# A helical minibinder on a TetR-family transcriptional regulator

The surface covered on this TetR-family transcriptional regulator is mostly helical and hydrophobic, with charged and polar side chains along its edges.

Target: MHHRLETRPEENRAGRFEQVGRRGLAALSMDDLAATAGVSRATQYRLFPGKPALFGAQIQAFSPWEPVADVLAAMPHAAPEDVMPAVARAIATAMDGRAGLLLRVVFELLDGDPDTAEGMRRSMTRGLPDLIGYLTGQMRAGRLRPMHPVLAFQLLAGPIVVHLLTQSLAEPLAGFDAPPDAPIDEIAQAWLRAMAPSADPDAIQDCN

Starting binder: SSSSEIFALAAFLIIQTYGVLAAFAKDKDEAKKILKDKKSALKKAFKASGGSPRIRRMYKNAKRILDAENEVILKSFD

The binder began with helix 1 lying across the target's L103, F107, V162 and L155. Helix 3 reached the target's L110 and D111 at one end and H148 and L151 at the other, while helix 2 contributed little. All structures and binding changes described here were computed, and none was measured in the lab.

## Helix 2 and the edge beside the target's L110

The first step combined D37S, K44T and A62K, and was predicted to impair binding severely. The binder's D37 and K44, in helix 2, had made no steady target contact, and A62, in helix 3, only grazed the target's L110. The variant could not be placed with confidence, so the contacts offer no explanation. The starting design was kept.

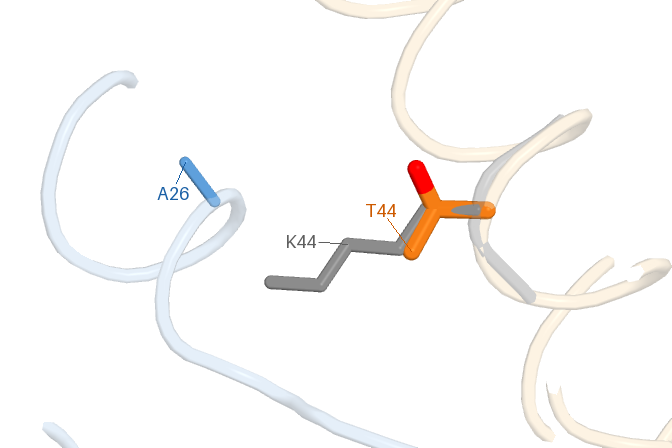
K44T near the target's A26, with the variant laid onto the earlier pose (old side chain gray, new one orange, target residues blue). Each close-up shows one of several predicted models, with close polar atoms joined by dashes; only those that persist from model to model count as bonds in the text.

## Around the target's D111, L151 and Q154

Q16N, R54Q and E69W together were predicted to improve binding. The binder shifted, and in helix 3 W69 lay against the target's L151 and Q154, where glutamate had only brushed Q154. Q54 exchanged arginine's salt bridge to the target's D111 for a hydrogen bond and gave up F107. In helix 1, the shorter N16 only skimmed the target's G158 and V162, whereas glutamine had packed on V162. The broad indole ring plausibly outweighed those losses, though no mutation was isolated. All three were carried forward.

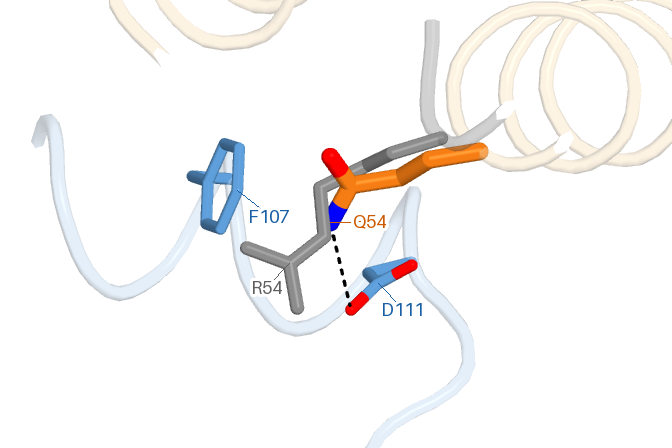
R54Q beside the target's F107 and D111.

Adding A11V and V72L made the design more likely to bind, by the model. In helix 1, V11 rested on the target's L110, which alanine had hardly reached, and F12 gained contact with the target's V162. In helix 3, L72 kept the target's H148 but lost L151. Fuller hydrophobic coverage of L110 is a reasonable guess at the cause, and the pair joined the best design so far.

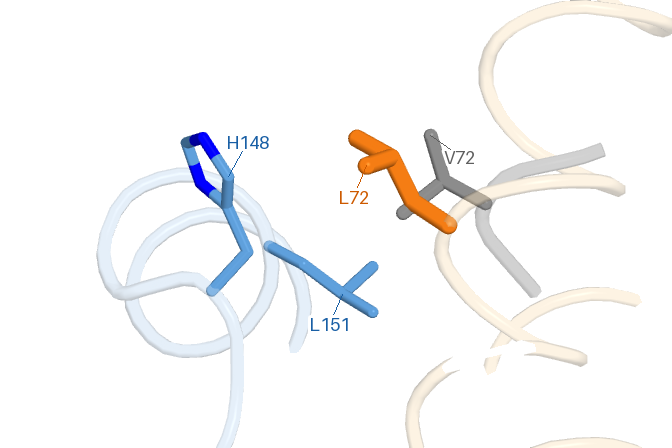
V72L beside the target's H148 and L151.

G19N, alone in helix 1, was predicted to be advantageous. Glycine had grazed the target's L155, and asparagine touched Q154 and L155 only lightly. The firmer gains came elsewhere: the binder's F24 met the target's M195, and L72 regained L151. Replacing a flexible glycine may have steadied the helix or adjusted its seating. N19 was kept.

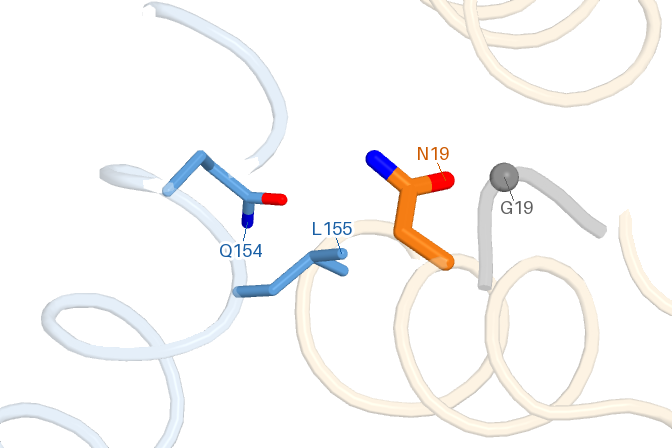
G19N beside the target's Q154 and L155.

## The start of helix 1 and the flanks of the interface

With S2A, F7Y and F77W, the design was far less likely to bind, by the model. In helix 1, position 2 lost its faint contact with the target's R41 and Q44, and neither ring at position 7 engaged steadily. At the end of helix 3, W77 merely brushed the target's R145, as phenylalanine had. The binder moved, however, separating its I6 from the target's A34 and its L72 from L151, and breaking the hydrogen bond from its S76 to R145. These indirect losses may explain why the variant was dropped.

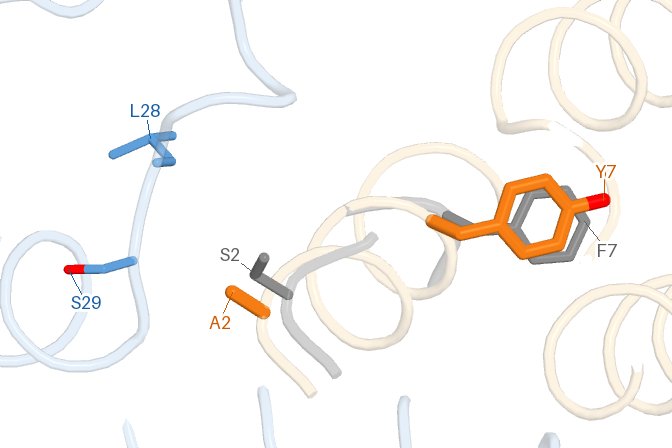
S2A and F7Y near the target's L28 and S29, with the old binder laid onto the new pose.

F12V with N61F was predicted to be tolerated, leaving binding about the same. F12, in helix 1, had sat among the target's L102, L103, V106, V161 and L165, and valine retained only V106. In helix 3, F61 stayed against the target's L110 but could not make asparagine's hydrogen bond to its backbone. As the pose shifted, the binder's L9 gained the target's L165 and M58 lost D111. The new hydrophobic contact and larger ring may have compensated, but the best design so far was unchanged.

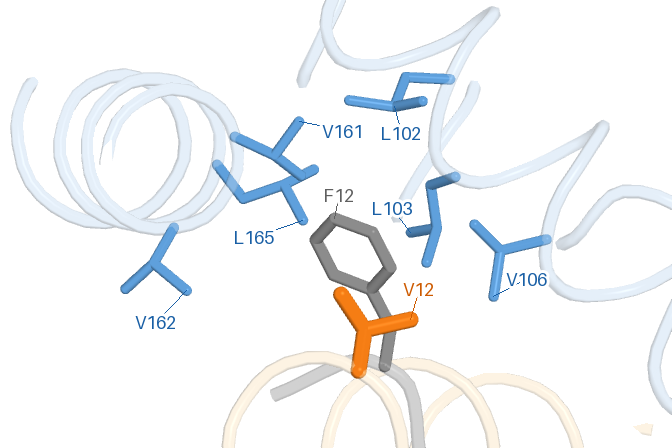
F12V among the target's L102, L103, V106, V161, V162 and L165.

F7L by itself was predicted to impair binding. Neither side chain held a steady target contact, yet the binder shifted, its I6 leaving the target's A34 and its M58 leaving F107. The ring may support the binder's own shape, although the contacts cannot establish that. F7 stayed.

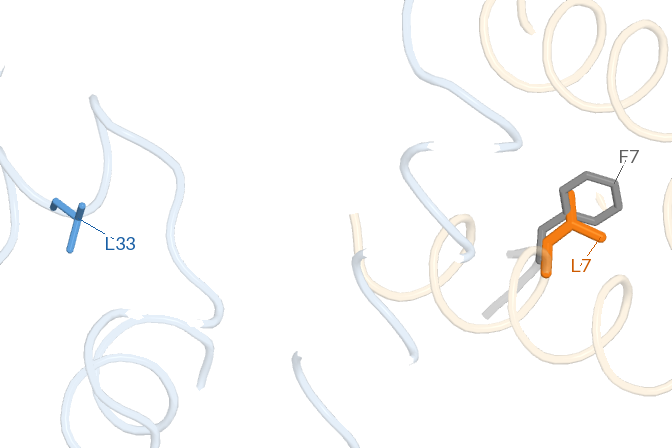
F7L near the target's L33.

The next step, L9A with S76A, was predicted to be damaging. In helix 1, A9 still touched the target's L103, with less hydrophobic surface to offer. In helix 3, A76 kept the target's M147 but lacked the hydroxyl that had bonded to R145. The pose moved and the binder's I6 again left the target's A34. Either truncation could be responsible, and neither was kept.

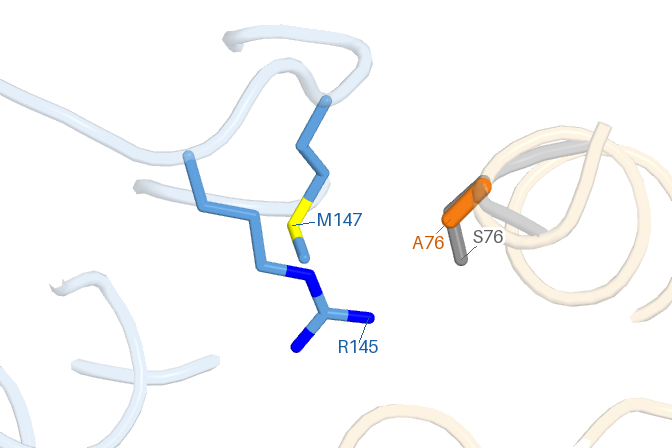
S76A beside the target's R145 and M147, with the old binder laid onto the new pose.

A45L and S49R, both in helix 2, made binding less likely, by the model. In the best design so far neither position contacted the target steadily, and the longer side chains did not either. The binder shifted, its L9 gaining the target's L165 while I6 lost A34. The effect was presumably indirect, and the pair was set aside.

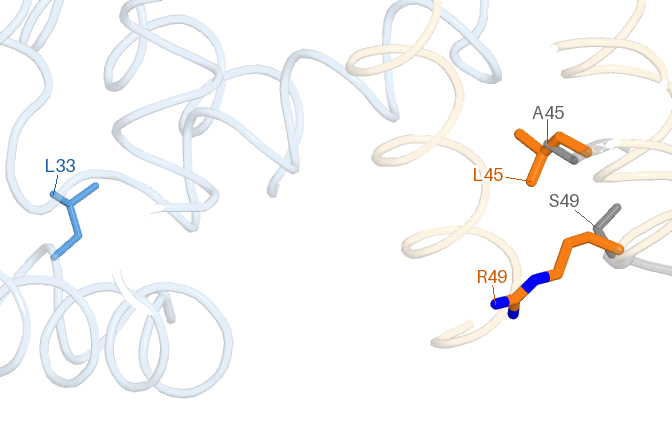
A45L and S49R near the target's L33.

## Around the target's R145 and M195

I6Y, F24Y and A45M were predicted to be highly damaging. Y6 lost isoleucine's contact with the target's A34, and M45 found no steady partner. F24, in helix 1, had nestled against the target's L155, A194 and M195, but tyrosine kept only A194. In the shifted pose, the binder's V20 also left the target's L155. A hydroxyl may fit poorly in that hydrophobic patch, though Y6 is also suspect. None was retained.

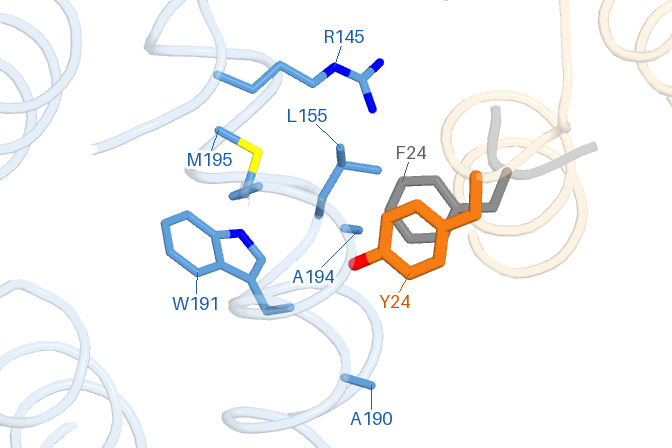
F24Y among the target's R145, L155, A190, W191, A194 and M195.

A large predicted loss of binding followed A10S, S76N and F77H. S10 and H77 lost their predecessors' light contacts with the target's L33 and R145, respectively. N76 lay on the target's L151, abandoning M147 and the hydrogen bond to R145. As the binder moved, its A23 gained the target's L151 and F24 gained M147, but I6 lost A34, V20 lost P159, and A23's backbone bond to R145 broke. Releasing R145 probably contributed, and the variant was discarded.

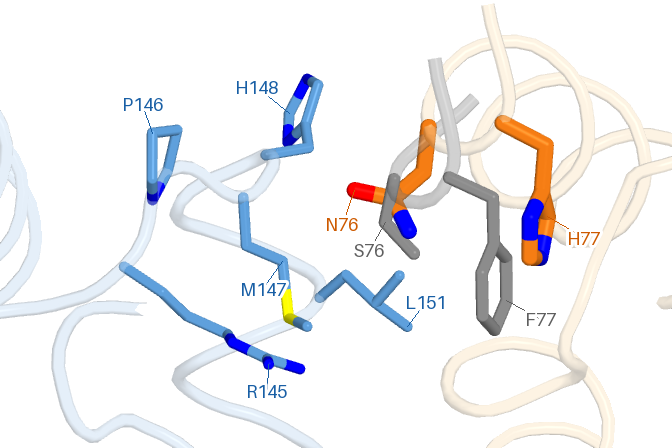
S76N and F77H beside the target's R145, P146, M147, H148 and L151.

## Helix 1 and its neighbours along the target's central surface

N16R was predicted to impair binding sharply. In the best design so far, N16 hydrogen-bonded to the target's Q154 and packed against G158 and V162, whereas arginine kept only G158. This close approach to the target's helix seems to suit a short amide better than a long, charged side chain. N16 stayed.

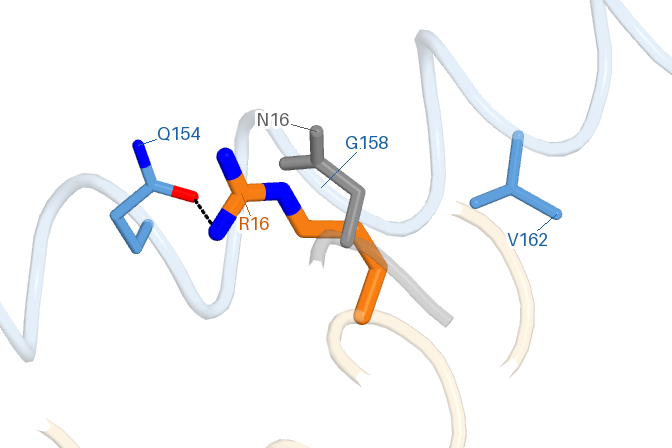
N16R beside the target's Q154, G158 and V162.

S4W, I6W and M58R left the design less likely to bind, by the model. In helix 1, W4 covered the target's F107 and L110, where serine had only grazed F107, but W6 lost A34. In helix 3, R58 kept the target's L110 and formed a salt bridge to D111, while losing methionine's contact with F107. The pose shifted, and the binder's N19 gained a hydrogen bond to the target's Q154. These additions apparently did not repay the lost packing, and the mutations were dropped.

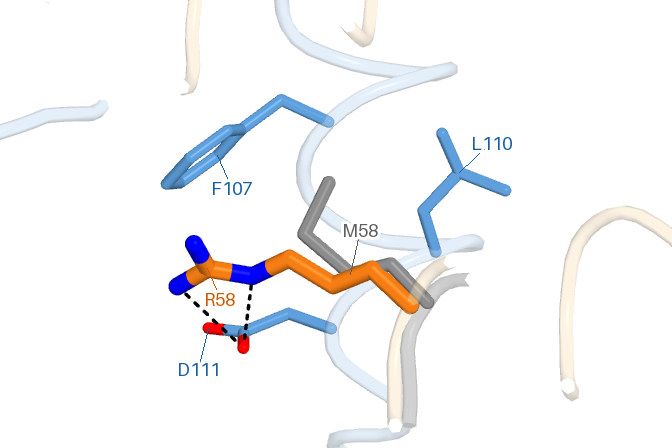
M58R beside the target's F107, L110 and D111.

N19H was predicted to be very damaging. Histidine brushed the target's Q154 and L155 just as asparagine had, but the binder's N16 lost its bond to Q154 and its contact with G158, and V20 lost P159. The bulkier ring may have nudged this stretch of helix 1 away, so N19 was retained.

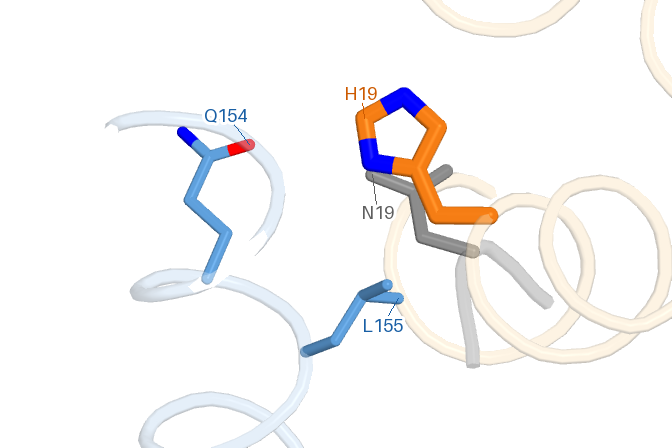
N19H beside the target's Q154 and L155.

F7L, F24M and F77M together made binding far less likely, by the model. F7 had made no steady contact, F24 had occupied the target's L155, A194 and M195 patch, and F77 had grazed R145. No reliable pose emerged, so the new contacts are unknown. F7L had already been unfavorable alone, and removing more rings may have compounded that. The variant was not kept.

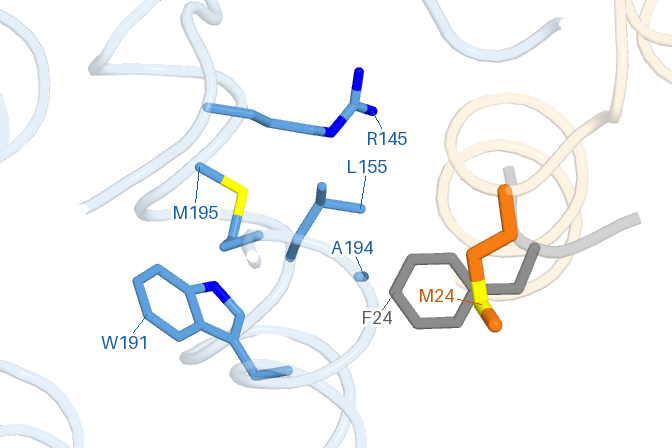
F24M among the target's R145, L155, W191, A194 and M195.

## What this target wants

The best design overall came from the fourth step and carried A11V, Q16N, G19N, R54Q, E69W and V72L. Its interface was confidently modelled, and it was predicted to bind far better than the start.

Final binder: SSSSEIFALAVFLIINTYNVLAAFAKDKDEAKKILKDKKSALKKAFKASGGSPQIRRMYKNAKRILDAWNELILKSFD

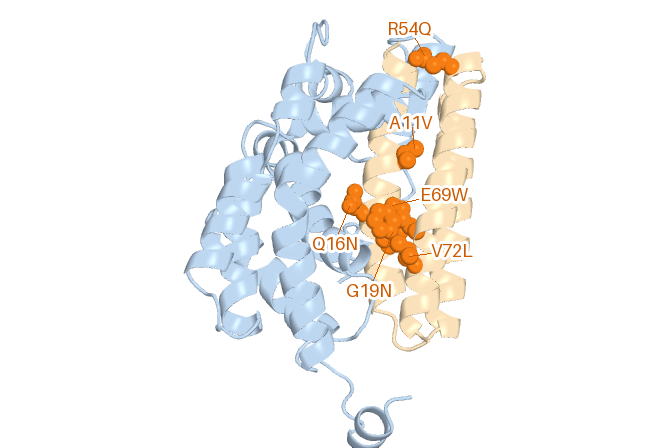
The whole final complex, with the target pale blue, the binder pale orange and side chains that differ from the start as orange spheres.

The predictions favor a hydrophobic face on the binder's helix 1, with I6 on the target's A34, L9 on L103, V11 on L110, and V20 and F24 around L155. The binder's F12 made broad contact, yet valine was tolerated there alongside N61F. Near the target's Q154, the predictions favor compact amides at binder positions 16 and 19, the clearest preferences from single mutations.

On helix 3, they favor hydrophobic W69, L72 and I73 over the target's L151, M58 against F107, polar Q54 and charged R57 toward D111, and a small hydroxyl at position 76 for R145. Most of these assignments rest on contacts or grouped mutations.

The predictions argue against arginine at binder position 16, histidine at 19 and leucine at 7, and more tentatively against large aromatics at 6 or replacing F24. Positions with little target contact were not necessarily free to change: variants altering them often moved the whole binder and were predicted to bind less well.